Q: What surface does this antibody Fv cover on its target, a Streptomyces response regulatory domain-containing protein?

The target is: MQRVLVVEHHTQVLSALADLVIEEPGLELSGIAGSAREAISLAREAQPDVVLIDVDEPGWKAQGLDRLIGDLLPQARIVRLTAASDPHLECLESPTNTPSILKTEIREFLRSITE

The starting Fv is: VH: QVQLQQSGPRLVRPSQTLSLTCAISGDSITSSDVSWSWIRQSPSRGLEWLGRTYLGSRWLNDYAVSVKSRITVNPDTSRNQFTLQLNSVTPEDTALYYCAREDDSGDLGGFQYWGQGTLVTVSS VL: QSALTQPASVSGSPGQSITISCTGTSSDIRYGLFLSWYQQHPDKAPKVLLYDASKRASGVSSRFSGSKSGNTASLTISGLQAEDQADYHCSSEIYSIPLVFGGGTKLTVL

A: It covers two helical stretches, roughly target A36 to E45 and L65 to L72, plus nearby loop and strand residues. Numbering is sequential along each chain. All structures and outcomes here are computed predictions, not measurements.

Q: What does heavy-chain Y54F do?

A: It ranks better and becomes the parent, the design that further changes build on. Tyrosine rests against target R37 and E38 and hydrogen-bonds to the R37 backbone. Phenylalanine gives up that bond but touches both residues and S41, suggesting that the ring matters more than the hydroxyl.

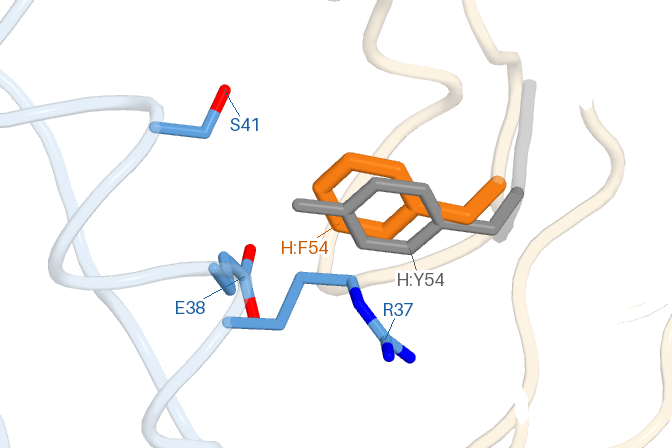
Heavy-chain Y54F beside target R37, E38 and S41, with the old side chain gray, the new orange and target residues blue. Here and below, any dashes link polar atoms that lie close in one sampled model; the text counts only contacts that most of the models share.

Q: And heavy-chain D104E + light-chain F34E?

A: The ranking hardly moves, so the parent stays. Heavy-chain E104 still touches target R37 and forms a salt bridge with it. Light-chain E34 trades packing against target R37 and I40 for a salt bridge to K61. These effects may cancel.

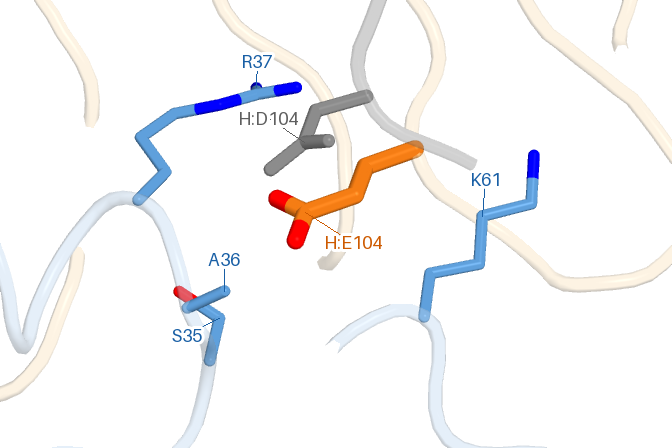
Heavy-chain D104E near target R37 and K61.

Q: What about heavy-chain G56Y?

A: It ranks far worse. Glycine only grazes target E38, and the mutant has no reliable pose, so contacts cannot explain the drop.

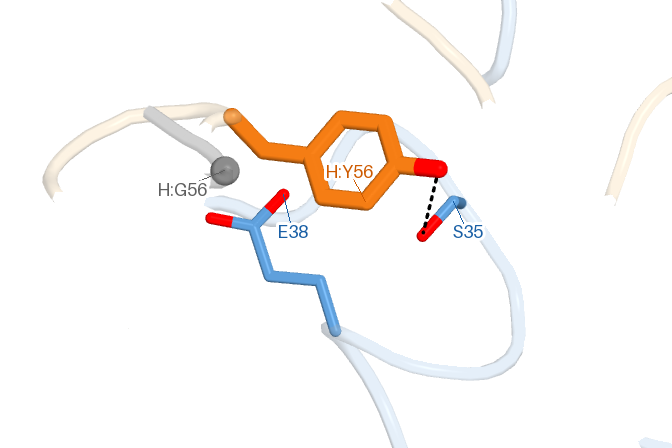
Heavy-chain G56Y near target S35 and E38.

Q: How does heavy-chain F54Y + light-chain L33F fare?

A: It is expected to be a weaker binder. The restored tyrosine hydrogen-bonds to target S41 and the R37 backbone, while light-chain F33 adds target I40 and L65 to leucine's contacts with Q63 and L68. The tyrosine probably contributes to the loss, given its earlier ranking, but the light-chain change is not isolated.

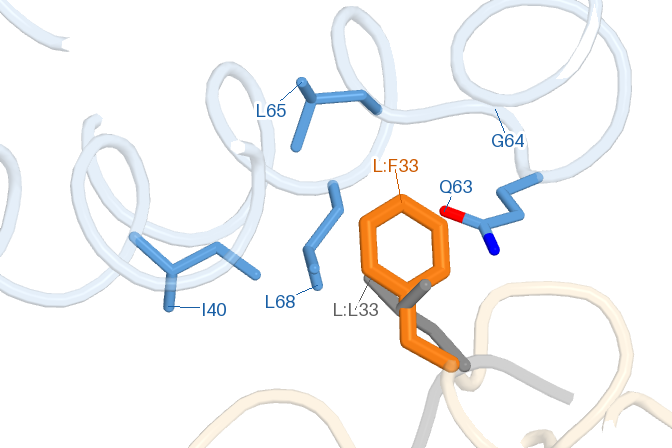
Light-chain L33F among target I40, Q63, L65 and L68.

Q: What happens with heavy-chain G56R?

A: This is a predicted loss. Arginine lies against target E38, which glycine scarcely reaches, and hydrogen-bonds to S35. Those contacts apparently fail to repay the cost of replacing glycine.

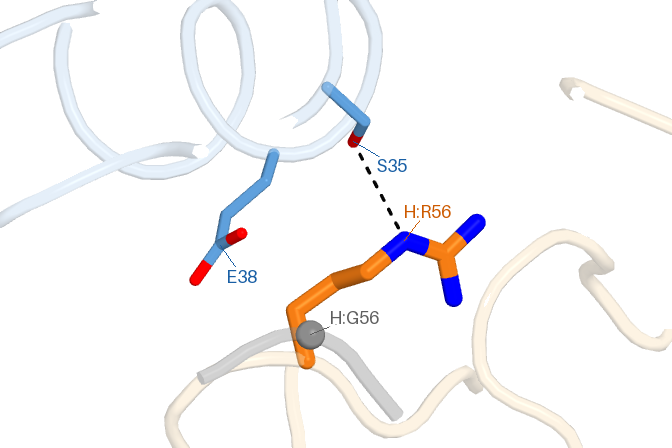
Heavy-chain G56R beside target S35 and E38.

Q: And heavy-chain D103E + light-chain Y31K?

A: The pair is predicted to be harmless, and the parent stays. The heavy-chain change loses only a faint touch on target R37. Light-chain K31 exchanges tyrosine's contact with target R67 for packing against L68 and a salt bridge to D71.

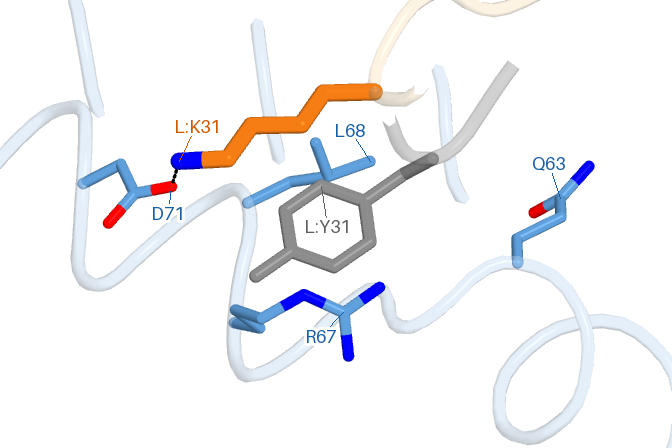
Light-chain Y31K near target R67, L68 and D71.

Q: What does heavy-chain G56L give?

A: A large predicted loss, with no dependable pose to compare with glycine's light touch on target E38. Since aromatic, charged and aliphatic replacements all rank worse, this CDR-H2 position may need glycine's small size or backbone freedom.

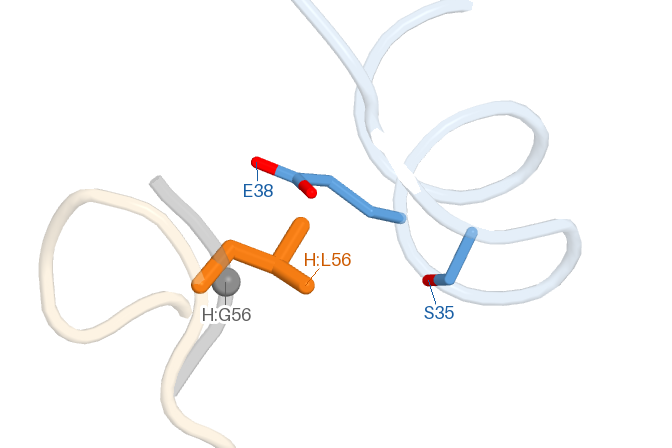
Heavy-chain G56L laid onto the parent's pose, near target S35 and E38.

Q: How about heavy-chain D33T + heavy-chain L60A?

A: This mutant ranks far worse and cannot be placed with confidence. In the parent, heavy-chain D33 has no consistent contact, whereas L60 sits against target E38 and L42. Losing that nonpolar packing is a plausible cause, though neither change appears alone.

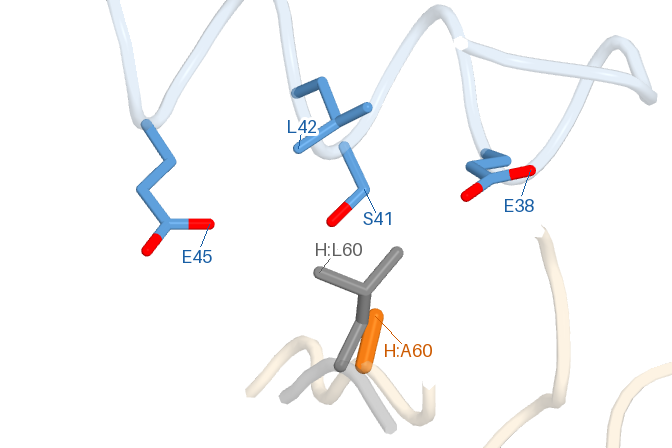
Heavy-chain L60A near target E38 and L42.

Q: And light-chain I97D?

A: It is predicted to be helpful and is carried forward. Both side chains merely brush target R44, but the backbone of light-chain I94 gains a hydrogen bond to it. A small acidic residue near this arginine may help CDR-L3 settle.

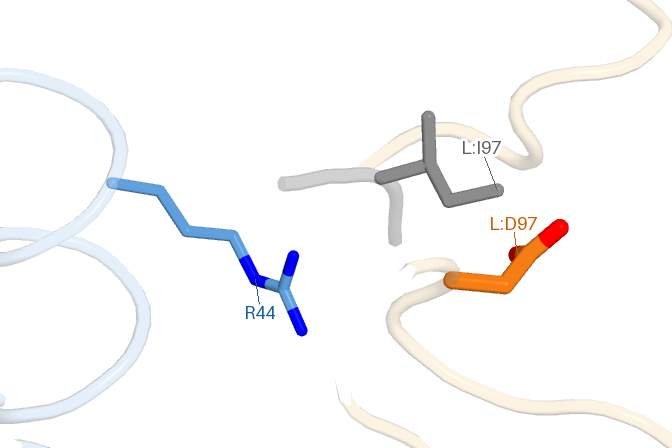
Light-chain I97D beside target R44.

Q: What does light-chain D97W do?

A: It ranks worse than the new parent. Tryptophan finds no lasting contact, and target R44 loses both its salt bridge with light-chain E93 and its hydrogen bond to the light-chain I94 backbone. The bulky ring may disturb the loop.

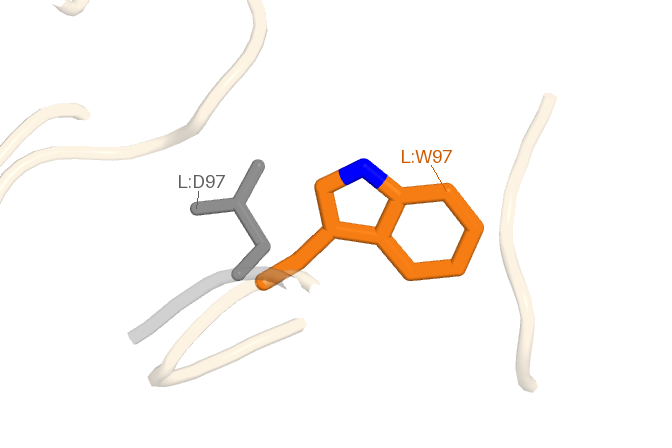
Light-chain D97W, with no target residue close enough to draw.

Q: And heavy-chain R58Y?

A: The change is predicted to be harmful. Arginine's salt bridge to target E45 gives way to glancing contacts with G31, I32, E38 and L42. Heavy-chain S57 also loses its hydrogen bond to the target I32 backbone, and light-chain L33 leaves target Q63. Heavy-chain K68 pairs with target E45 instead, apparently without making up the difference.

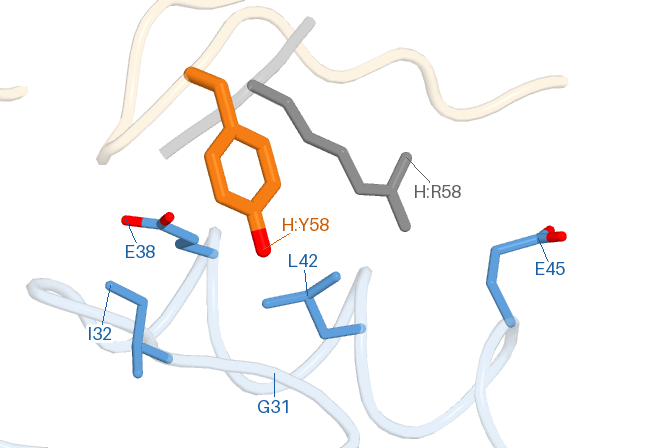
Heavy-chain R58Y near target I32, E38, L42 and E45.

Q: How does heavy-chain S32R + light-chain Y95V compare?

A: It is expected to be a stronger binder and becomes the parent. Neither residue at heavy-chain 32 holds a target contact. Light-chain V95 keeps the backbone hydrogen bond to target R44 but swaps tyrosine's packing and hydrogen bond with D71 for contact with L72. Light-chain L33 also gains target L65. A better nonpolar fit is plausible, but neither change can take the credit alone.

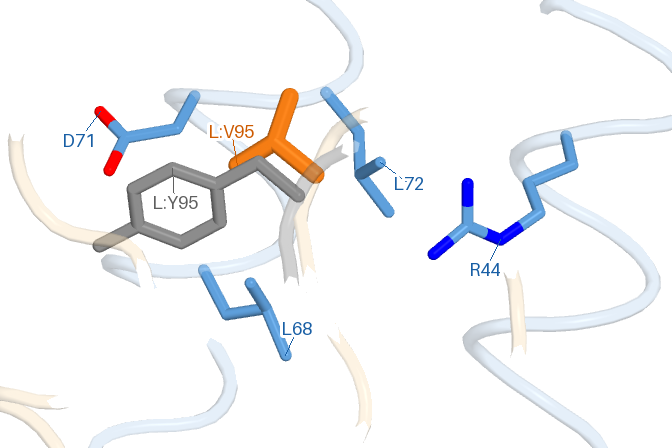
Light-chain Y95V among target R44, L68, D71 and L72.

Q: What about light-chain D52Y + light-chain E93Y?

A: That is a predicted loss. Light-chain Y52 drops the salt bridge to target K61. Light-chain Y93 keeps target I40 and adds L68, but forfeits salt bridges to R37 and R44. Other residues gain contacts with target R37 and L68, while light-chain V95 loses target L72. Lost charge pairing or added bulk could be responsible.

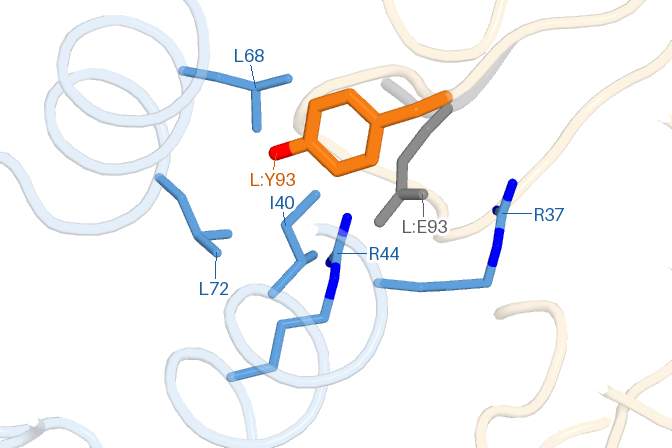
Light-chain E93Y among target R37, I40, R44 and L68.

Q: And light-chain S27D?

A: It ranks about level and is not kept. Serine's hydrogen bond to target D71 disappears, so it seems dispensable. Elsewhere, light-chain P98 gains target R44 and light-chain F34 loses target A36.

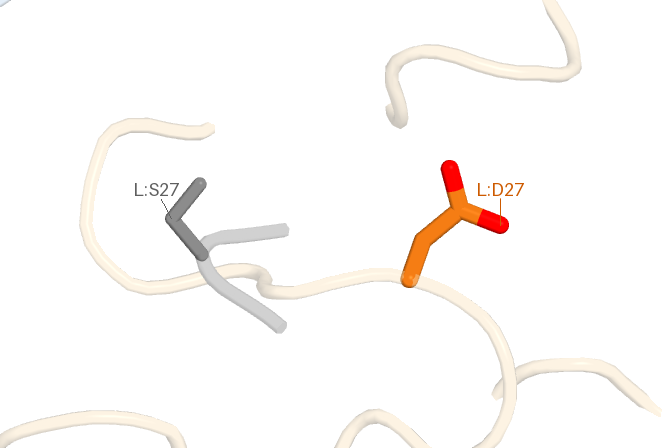
Light-chain S27D, with the parent laid onto the new pose and no target residue close enough to draw.

Q: What comes of light-chain E93D?

A: It is predicted to be harmless, leaving the parent in place. The shorter acid loses the salt bridges to target R37 and R44 and only skims I40 and L68. Light-chain F34 loses target A36 and I40, while light-chain P98 gains target R44. Losing these bridges therefore seems insufficient to explain the double-tyrosine result.

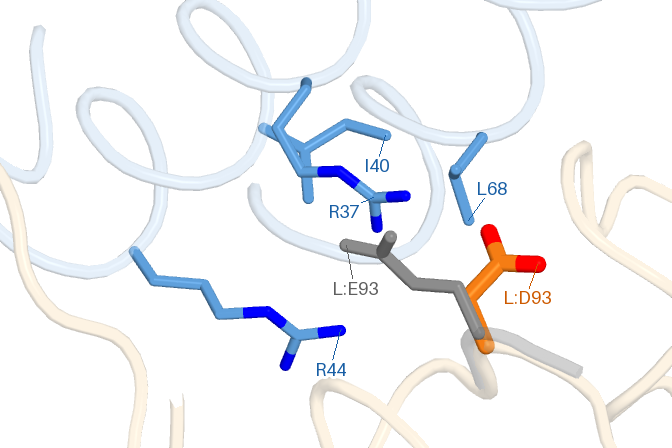
Light-chain E93D near target R37, I40, R44 and L68.

Q: And light-chain Y31E?

A: No clear difference is predicted, so the parent stands. Tyrosine lies against target R67 and L68, whereas glutamate loses L68 and adds a salt bridge to R67, apparently an even trade.

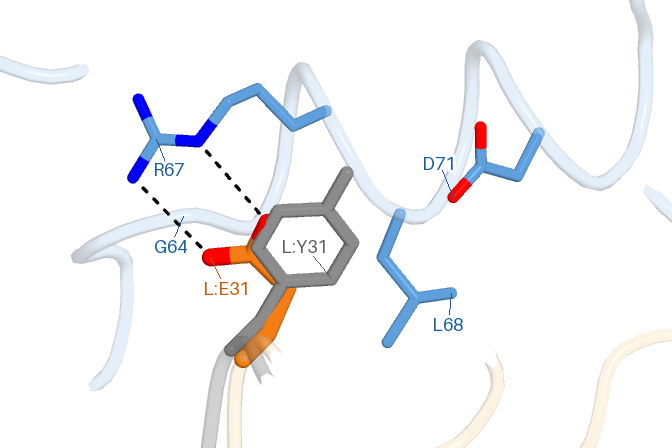
Light-chain Y31E beside target R67 and L68.

Q: Which design ranks best overall?

A: The one with heavy-chain S32R + heavy-chain Y54F + light-chain Y95V + light-chain I97D. It ranks far better than the start, with a confidently predicted interface.

Its sequence is: VH: QVQLQQSGPRLVRPSQTLSLTCAISGDSITSRDVSWSWIRQSPSRGLEWLGRTFLGSRWLNDYAVSVKSRITVNPDTSRNQFTLQLNSVTPEDTALYYCAREDDSGDLGGFQYWGQGTLVTVSS VL: QSALTQPASVSGSPGQSITISCTGTSSDIRYGLFLSWYQQHPDKAPKVLLYDASKRASGVSSRFSGSKSGNTASLTISGLQAEDQADYHCSSEIVSDPLVFGGGTKLTVL

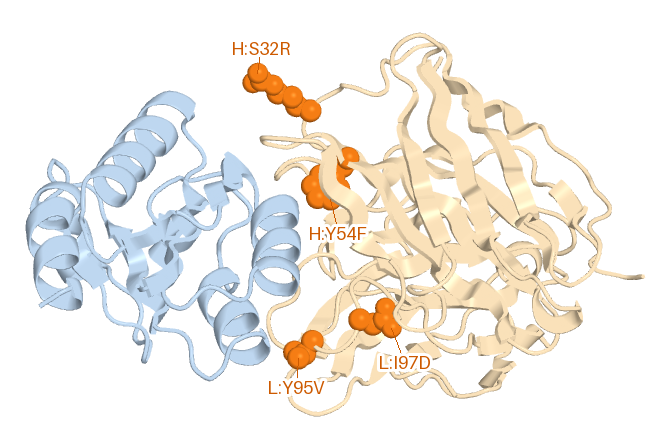
The final complex, with the target pale blue, the binder pale orange and side chains that differ from the start as orange spheres.

Q: What does this target want from a binder?

A: The predictions favor nonpolar packing surrounded by complementary charges. On the heavy chain, that means phenylalanine at 54 against target R37, E38 and S41, glycine at 56, arginine at 58 facing target E45, and probably leucine at 60 against target L42. Heavy-chain E102 and D104 pair with target R37 in the best design.

On the light chain, they favor aspartate at 97, with the CDR-L3 backbone hydrogen-bonding to target R44. Light-chain V95, favored together with heavy-chain R32, meets target L72. Light-chain L33 and F34 cover target L65, L68 and I40, and light-chain D52 pairs with target K61.

The predictions disfavor large residues at heavy-chain 56, tyrosine at heavy-chain 54 or 58, tryptophan at light-chain 97, and tyrosines at light-chain 52 and 93 together. Light-chain 27 and 31 appear tolerant, and an extra salt bridge does not by itself ensure a predicted gain.